Q: The target is methylglyoxal synthase from Cellvibrio japonicus: MEYKQSPLPANKAIALVAHDNKKQDLLAWCRKHLDALRHHQLMATGTTGALIERETGLAIHKLISGPLGGDQQVGALITEGKVDMLVFFWDPFEPMPHDPDVKALLRIAAVWNIPVACNQVSADFMVASPCFSTPVERLIPDYAAYMARRAQGN

The starting minibinder is: GGDFLDSEESRPKKRILLRLFRRFMRAQREFMEALDESPNEDVMSDDIMELLFDFLYYQVLFFRLLEKWFGDDAQEVFEELEEIYANQ

Predicted starting complex, target first:
Amino acid sequence: MEYKQSPLPANKAIALVAHDNKKQDLLAWCRKHLDALRHHQLMATGTTGALIERETGLAIHKLISGPLGGDQQVGALITEGKVDMLVFFWDPFEPMPHDPDVKALLRIAAVWNIPVACNQVSADFMVASPCFSTPVERLIPDYAAYMARRAQGN
Amino acid sequence: GGDFLDSEESRPKKRILLRLFRRFMRAQREFMEALDESPNEDVMSDDIMELLFDFLYYQVLFFRLLEKWFGDDAQEVFEELEEIYANQ
Repeated sequence: MEYKQSPLPANKAIALVAHDNKKQDLLAWCRKHLDALRHHQLMATGTTGALIERETGLAIHKLISGPLGGDQQVGALITEGKVDMLVFFWDPFEPMPHDPDVKALLRIAAVWNIPVACNQVSADFMVASPCFSTPVERLIPDYAAYMARRAQGN
Repeated sequence: GGDFLDSEESRPKKRILLRLFRRFMRAQREFMEALDESPNEDVMSDDIMELLFDFLYYQVLFFRLLEKWFGDDAQEVFEELEEIYANQ
């Protein structure tokens, strides 16, 4: 498989995702880092986005929400190069109706080589890094070439 | 299943989206199963990457068309499609 350079920009597109029992933890993290987050393009699933926007005033692009839908749209956006960082507070103790969706999203994020934080400490490390607000070098699969061949092969 | 057909214009688009949703969910399952069945093989093999890209192709196409065709209504249409899919 061929790879290509695709740097992450200084102003990051950040997806904020939380399972129900983790939404307050994600909100607390957003409050803690409000000033840093204002400089980035934030998106979240609808109910999480509405909560964060109401409680912090951050501008949040709201994604399609649903039992199957919110996490999967984030995956599509990562694949399209529209997400530069993923903060995904999933609940490891809840019985696992979402387990395949969690695994798929984390694999997509790993393949597209974006930073991922699944807990508050990891997300704090992201904000503390100089890389949070500077361009970051990145290698990704040449997905655009695959999509072009797929479209011509229809 | 639920009735997601609202008008003559929307009915063919909703049918296409449901078919795409089924294809993307099946492709996701096939990719994940292939990874589980080959834990000691090179996961960057051409076969595994083809399954991944097939999954992502339908995922991307589904959400692009959903938003393109239904815009502000995309959330409601998506909920209809999920409900139909879950009842199968």

Where do they meet?

A: Binder helix 2 lies across target helices bearing Ala76, Glu80, Ile108 and Trp112, and reaches Tyr146 and Arg150. Helix 1 runs past target Gln72, Ala104 and Arg107, while helix 3 meets the target loop from Ile64 to Gly70. These structures and all effects on binding are computed: presumably sensible estimates, but not measurements.

Q: What about Asp54Leu + Phe78His + Glu82Phe?

A: Binder Asp54 pairs with target Arg150, while Phe78 and Glu82 meet the target loop. No real change is expected, so the start remains the current lead. The salt bridge goes, but His78 takes over Glu82's hydrogen bond to the backbone of target Leu68, perhaps keeping the loop anchored.

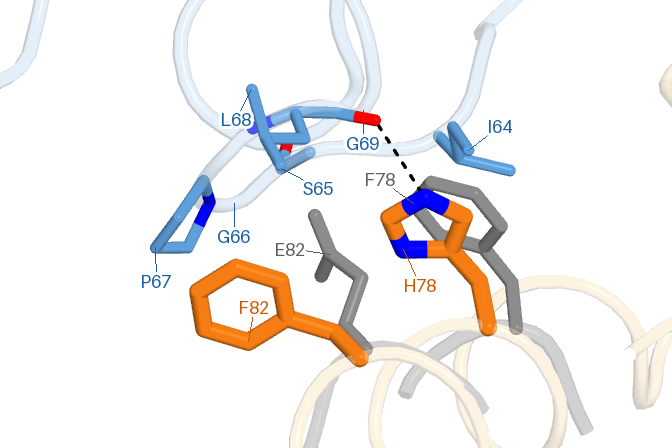
Phe78His + Glu82Phe beside target Ile64 to Gly69, with old side chains gray, new ones orange and target residues blue. Here and below, any dashes link polar atoms that lie close in one sampled model; a bond that most other predictions lack is treated as absent in the text.

Q: And Ser10Gly + Phe31Trp + Glu50Asp?

A: In helix 1, Ser10 has no lasting contact and Phe31 rests against target Arg107; in helix 2, Glu50 grazes target Tyr146. This variant is expected to help slightly and becomes the current lead. The larger Trp31 also reaches target Ala104, and the shorter Asp50 hydrogen-bonds to Tyr146. Either could explain the gain.

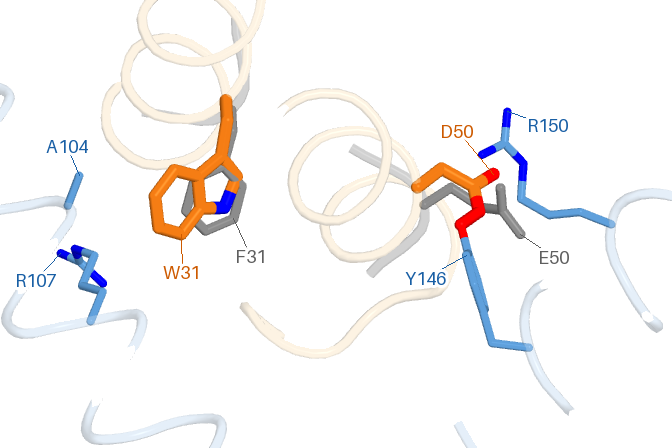
Glu50Asp + Phe31Trp with target Ala104, Arg107, Tyr146 and Arg150.

Q: What does Met49Gln do?

A: Met49, in helix 2, touches target Met1. The replacement is expected to help a little and is kept. Gln49 preserves that contact, and binder Phe63 gains target Ala76. A polar side chain may suit this spot, though the contacts offer no clear reason.

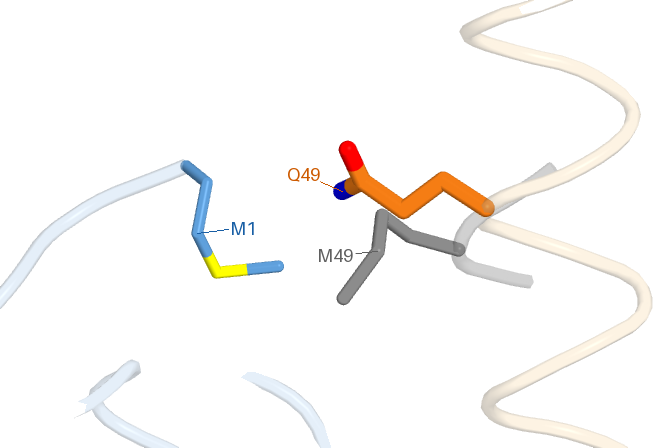
Met49Gln beside target Met1.

Q: How about Met32Tyr + Phe55Ser + Arg64His?

A: Binder Met32 touches target Lys103, Phe55 leans on target Ile108, and Arg64 forms a salt bridge with target Glu80. The combination is expected to hurt badly and is dropped. Tyr32 adds hydrogen bonds to the target backbone, but Ser55 and His64 lose contact. Giving up both hydrophobic packing and a charge pair on helix 2 is the likely cost.

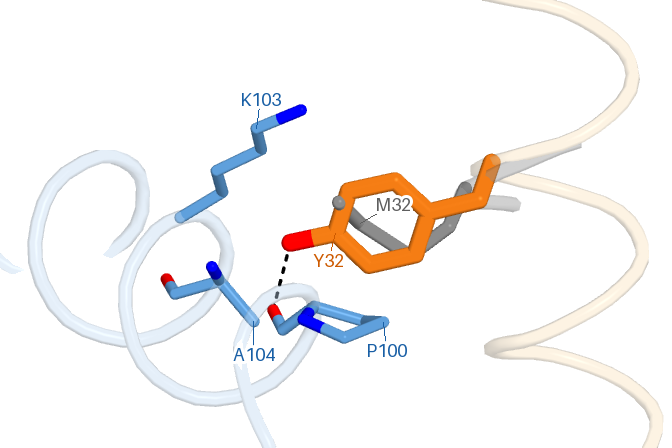
Met32Tyr with target Pro100, Lys103 and Ala104.

Q: And Phe24Leu?

A: Phe24, in helix 1, lies against target Gln72. Leucine is expected to help slightly and joins the current lead. It only brushes Gln72, while binder Gln59 now settles against that residue, possibly because removing the ring makes room.

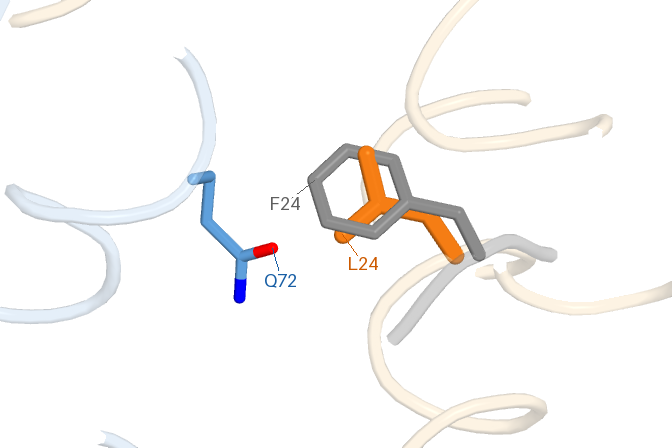
Phe24Leu beside target Gln72.

Q: What happens with Gln28Met?

A: Gln28, in helix 1, hydrogen-bonds to target Gln72. The replacement is expected to make little difference, so glutamine stays. Methionine instead touches target Pro100 and Asp101, apparently an even trade of polar bonding for packing.

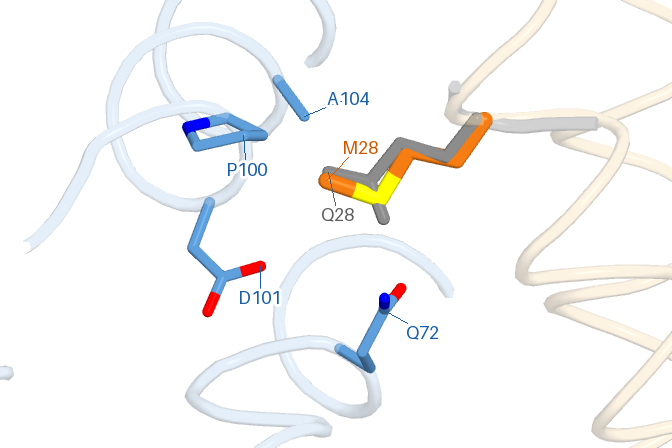
Gln28Met among target Gln72, Pro100, Asp101 and Ala104.

Q: What of Asp46Glu + Leu52Phe + Gln88Glu?

A: Binder Asp46 and Gln88 have no stable contacts, and Leu52, in helix 2, just reaches target Val111. This variant is expected to help modestly, and all three replacements carry forward. Phe52 fits against target Ile108 and Val111, while neither glutamate engages. Better coverage of that hydrophobic patch is the likeliest cause, though no variant isolates it.

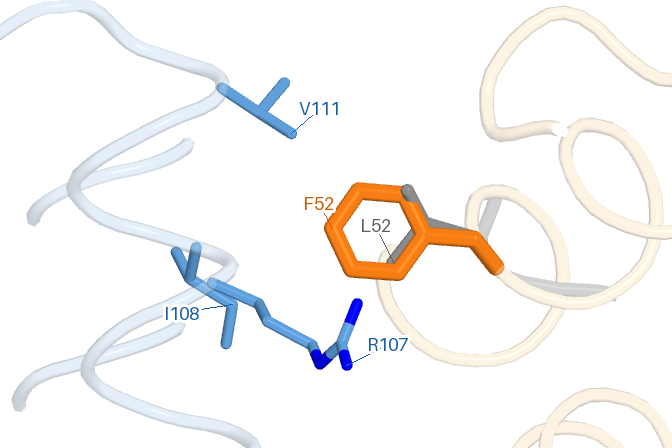
Leu52Phe with target Arg107, Ile108 and Val111.

Q: And Asp3Glu + Leu24Met + Glu41Pro?

A: Binder loop residues Asp3 and Glu41 have no regular target partner, and Leu24 skims target Gln72. The expected effect is neutral, and the current lead stands. Met24 sits closer to Gln72, but binder Phe55 loses its packing, which may cancel any benefit.

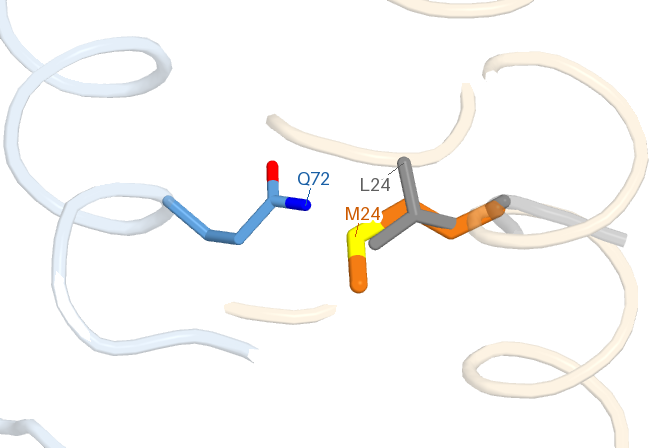
Leu24Met beside target Gln72.

Q: How does Gln28Lys fare?

A: It replaces the glutamine bonded to target Gln72. It is expected neither to help nor to hurt, and is not kept. Lys28 forms a salt bridge with target Asp101, perhaps offset by helix 2 losing some packing against target Ile108 and Trp112.

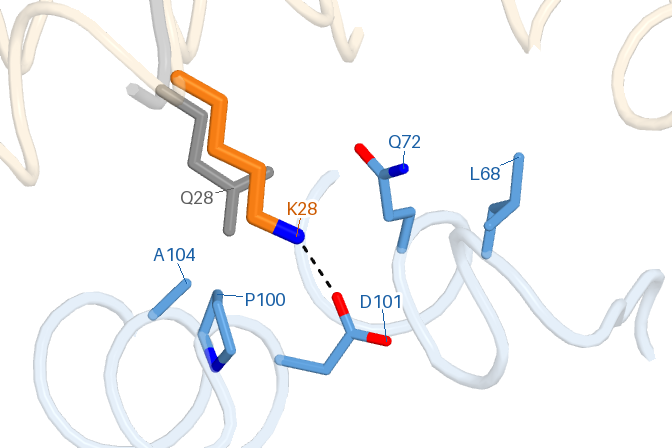
Gln28Lys with target Gln72, Pro100 and Asp101.

Q: And Leu35Trp?

A: Leu35, in helix 1, touches target Arg107. Predicted binding hardly moves, so leucine stays. Tryptophan also reaches target Lys103, but extra bulk against flexible, charged side chains may be worth little.

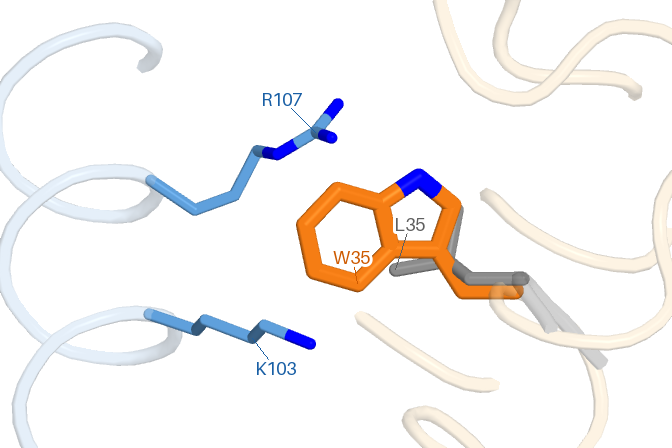
Leu35Trp beside target Lys103 and Arg107.

Q: What about Gln75Leu + Phe78Ser + Glu82Leu?

A: All three sit in helix 3. Phe78 covers the target loop, while Gln75 hydrogen-bonds to its backbone at Ser65, and Glu82 at Leu68 and Gly69. These replacements are expected to hurt and are discarded. Leu75 makes only glancing contact, Ser78 touches target Leu68, and Leu82 touches target Pro67. Leucine side chains cannot hydrogen-bond, and unlike the earlier His78, Ser78 supplies neither a ring nor a substitute bond, which may explain the difference.

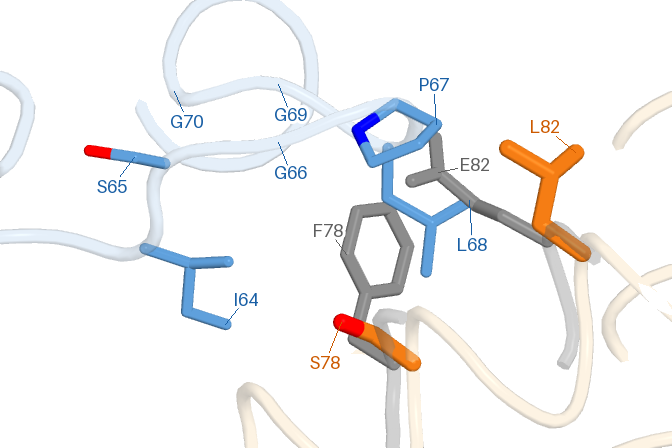
Glu82Leu + Phe78Ser along target Ile64 to Gly70.

Q: And Gln28Met + Asp54Glu + Ala86Leu?

A: Binder Gln28 bonds to target Gln72, Asp54 pairs with target Arg150, and Ala86, in helix 3, grazes target Leu68. No appreciable change is expected, and nothing carries forward. Met28 and Glu54 give up those polar interactions, while Leu86 rests on Leu68, a hydrophobic match that may compensate.

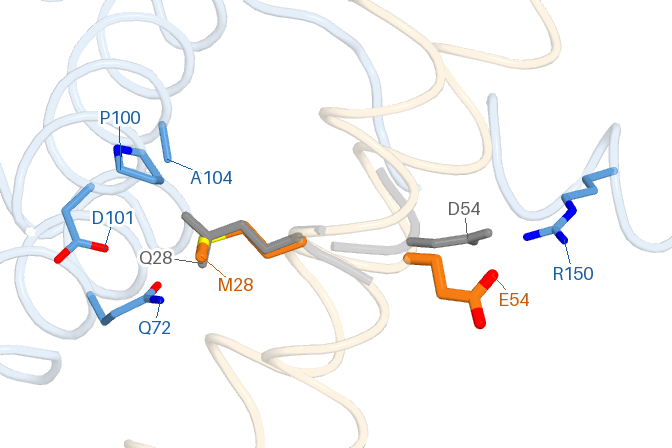
Gln28Met + Asp54Glu with target Gln72, Asp101, Ala104 and Arg150.

Q: What comes of Gln28Leu + Arg29Glu + Asp50Glu?

A: Binder Gln28 has its bond to target Gln72, Arg29 lacks a steady partner, and Asp50 engages target Tyr146 and Arg150. The variant is expected to roughly match the current lead, which stays. Leu28 makes only light contact, and Glu50 loses the Tyr146 bond but keeps the Arg150 salt bridge, which may be enough.

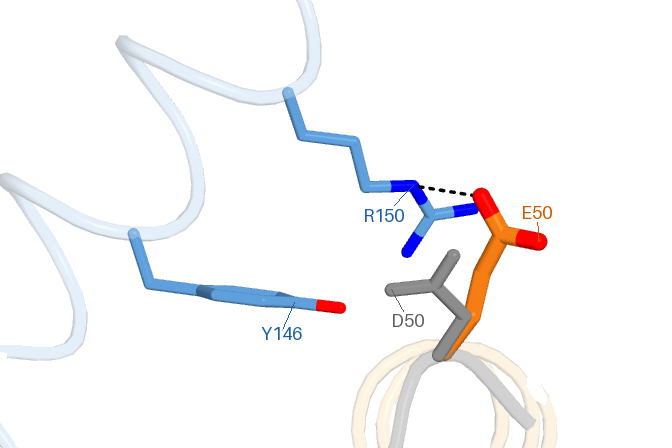
Asp50Glu beside target Tyr146 and Arg150.

Q: How about Phe63Gln + Arg64His + Glu82His?

A: Phe63, in helix 2, nestles among target Ile64, Gln72, Gln73 and Ala76. Binder Arg64 pairs with target Glu80, and Glu82 bonds to the target loop. This set is expected to hurt severely and is dropped. Gln63 loses Ile64, His64 disengages, and His82 touches target Leu68 without the backbone bonds. Histidine, shorter than arginine and mostly uncharged, probably cannot hold Glu80, though any of these losses could contribute.

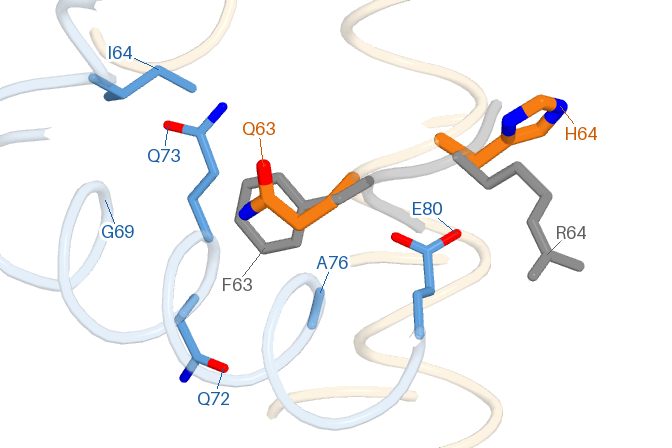
Phe63Gln + Arg64His with target Ile64, Gln72, Gln73, Ala76 and Glu80.

Q: And Asp42Phe + Asp54Glu + Ala86Leu?

A: Asp42, in a binder loop, has no lasting contact; Asp54 pairs with target Arg150, and Ala86 brushes target Leu68. Binding is expected to stay about level, so the current lead is unchanged. Phe42 finds no partner, and Leu86's packing against Leu68 again seems to balance the lost salt bridge.

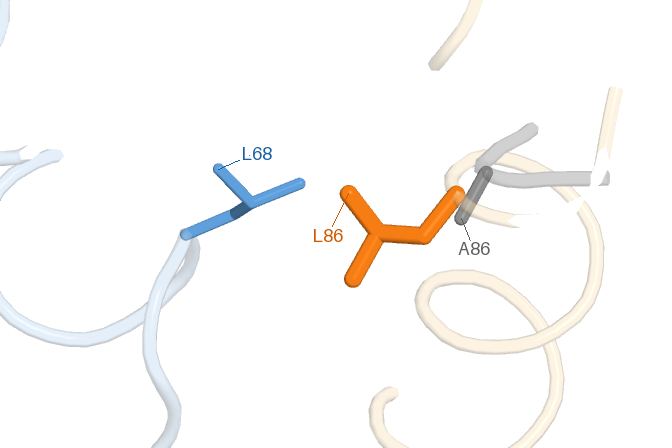
Ala86Leu beside target Leu68.

Q: Which design comes out best overall?

A: It carries Ser10Gly + Phe24Leu + Phe31Trp + Asp46Glu + Met49Gln + Glu50Asp + Leu52Phe + Gln88Glu. Together, these small steps are expected to help greatly relative to the start, and the interface is predicted with confidence.

Its sequence is: GGDFLDSEEGRPKKRILLRLFRRLMRAQREWMEALDESPNEDVMSEDIQDLFFDFLYYQVLFFRLLEKWFGDDAQEVFEELEEIYANE

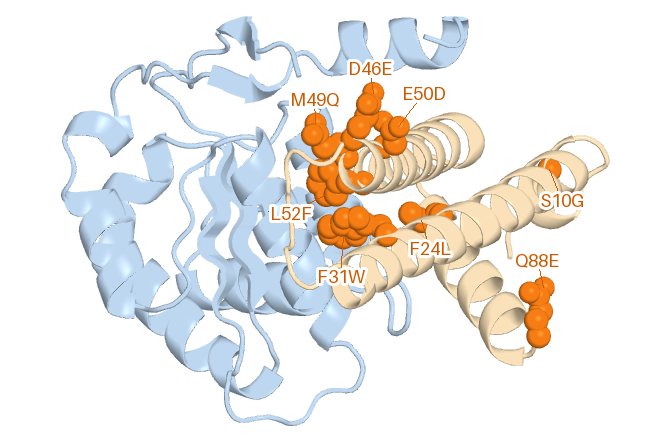
The final complex, with the target pale blue, the binder pale orange and side chains that differ from the start as orange spheres.

Q: What does this target want from a binder?

A: The predictions favor a hydrophobic face on helix 2, with Phe52, Phe53, Phe55, Leu56, Val60 and Phe63 covering target Ala76, Ile108, Val111 and Trp112. Polar partners complete it: binder Gln59 for the target backbone at Gln72 and Ala76, Arg64 for target Glu80, and an acidic side chain near target Arg150. On helix 3, they favor a ring at 78 and side chains that hydrogen-bond to the target loop's backbone, as Gln75 and Glu82 do. On helix 1, they lean toward leucine over phenylalanine at 24 and possibly tryptophan at 31, while 28 tolerates varied chemistry.

They disfavor combinations that strip the rings from binder positions 55, 63 or 78 while breaking the Glu80 salt bridge or the loop's hydrogen bonds. Both of the largest predicted setbacks include Arg64His, so it is prudent to avoid, although it never appears alone.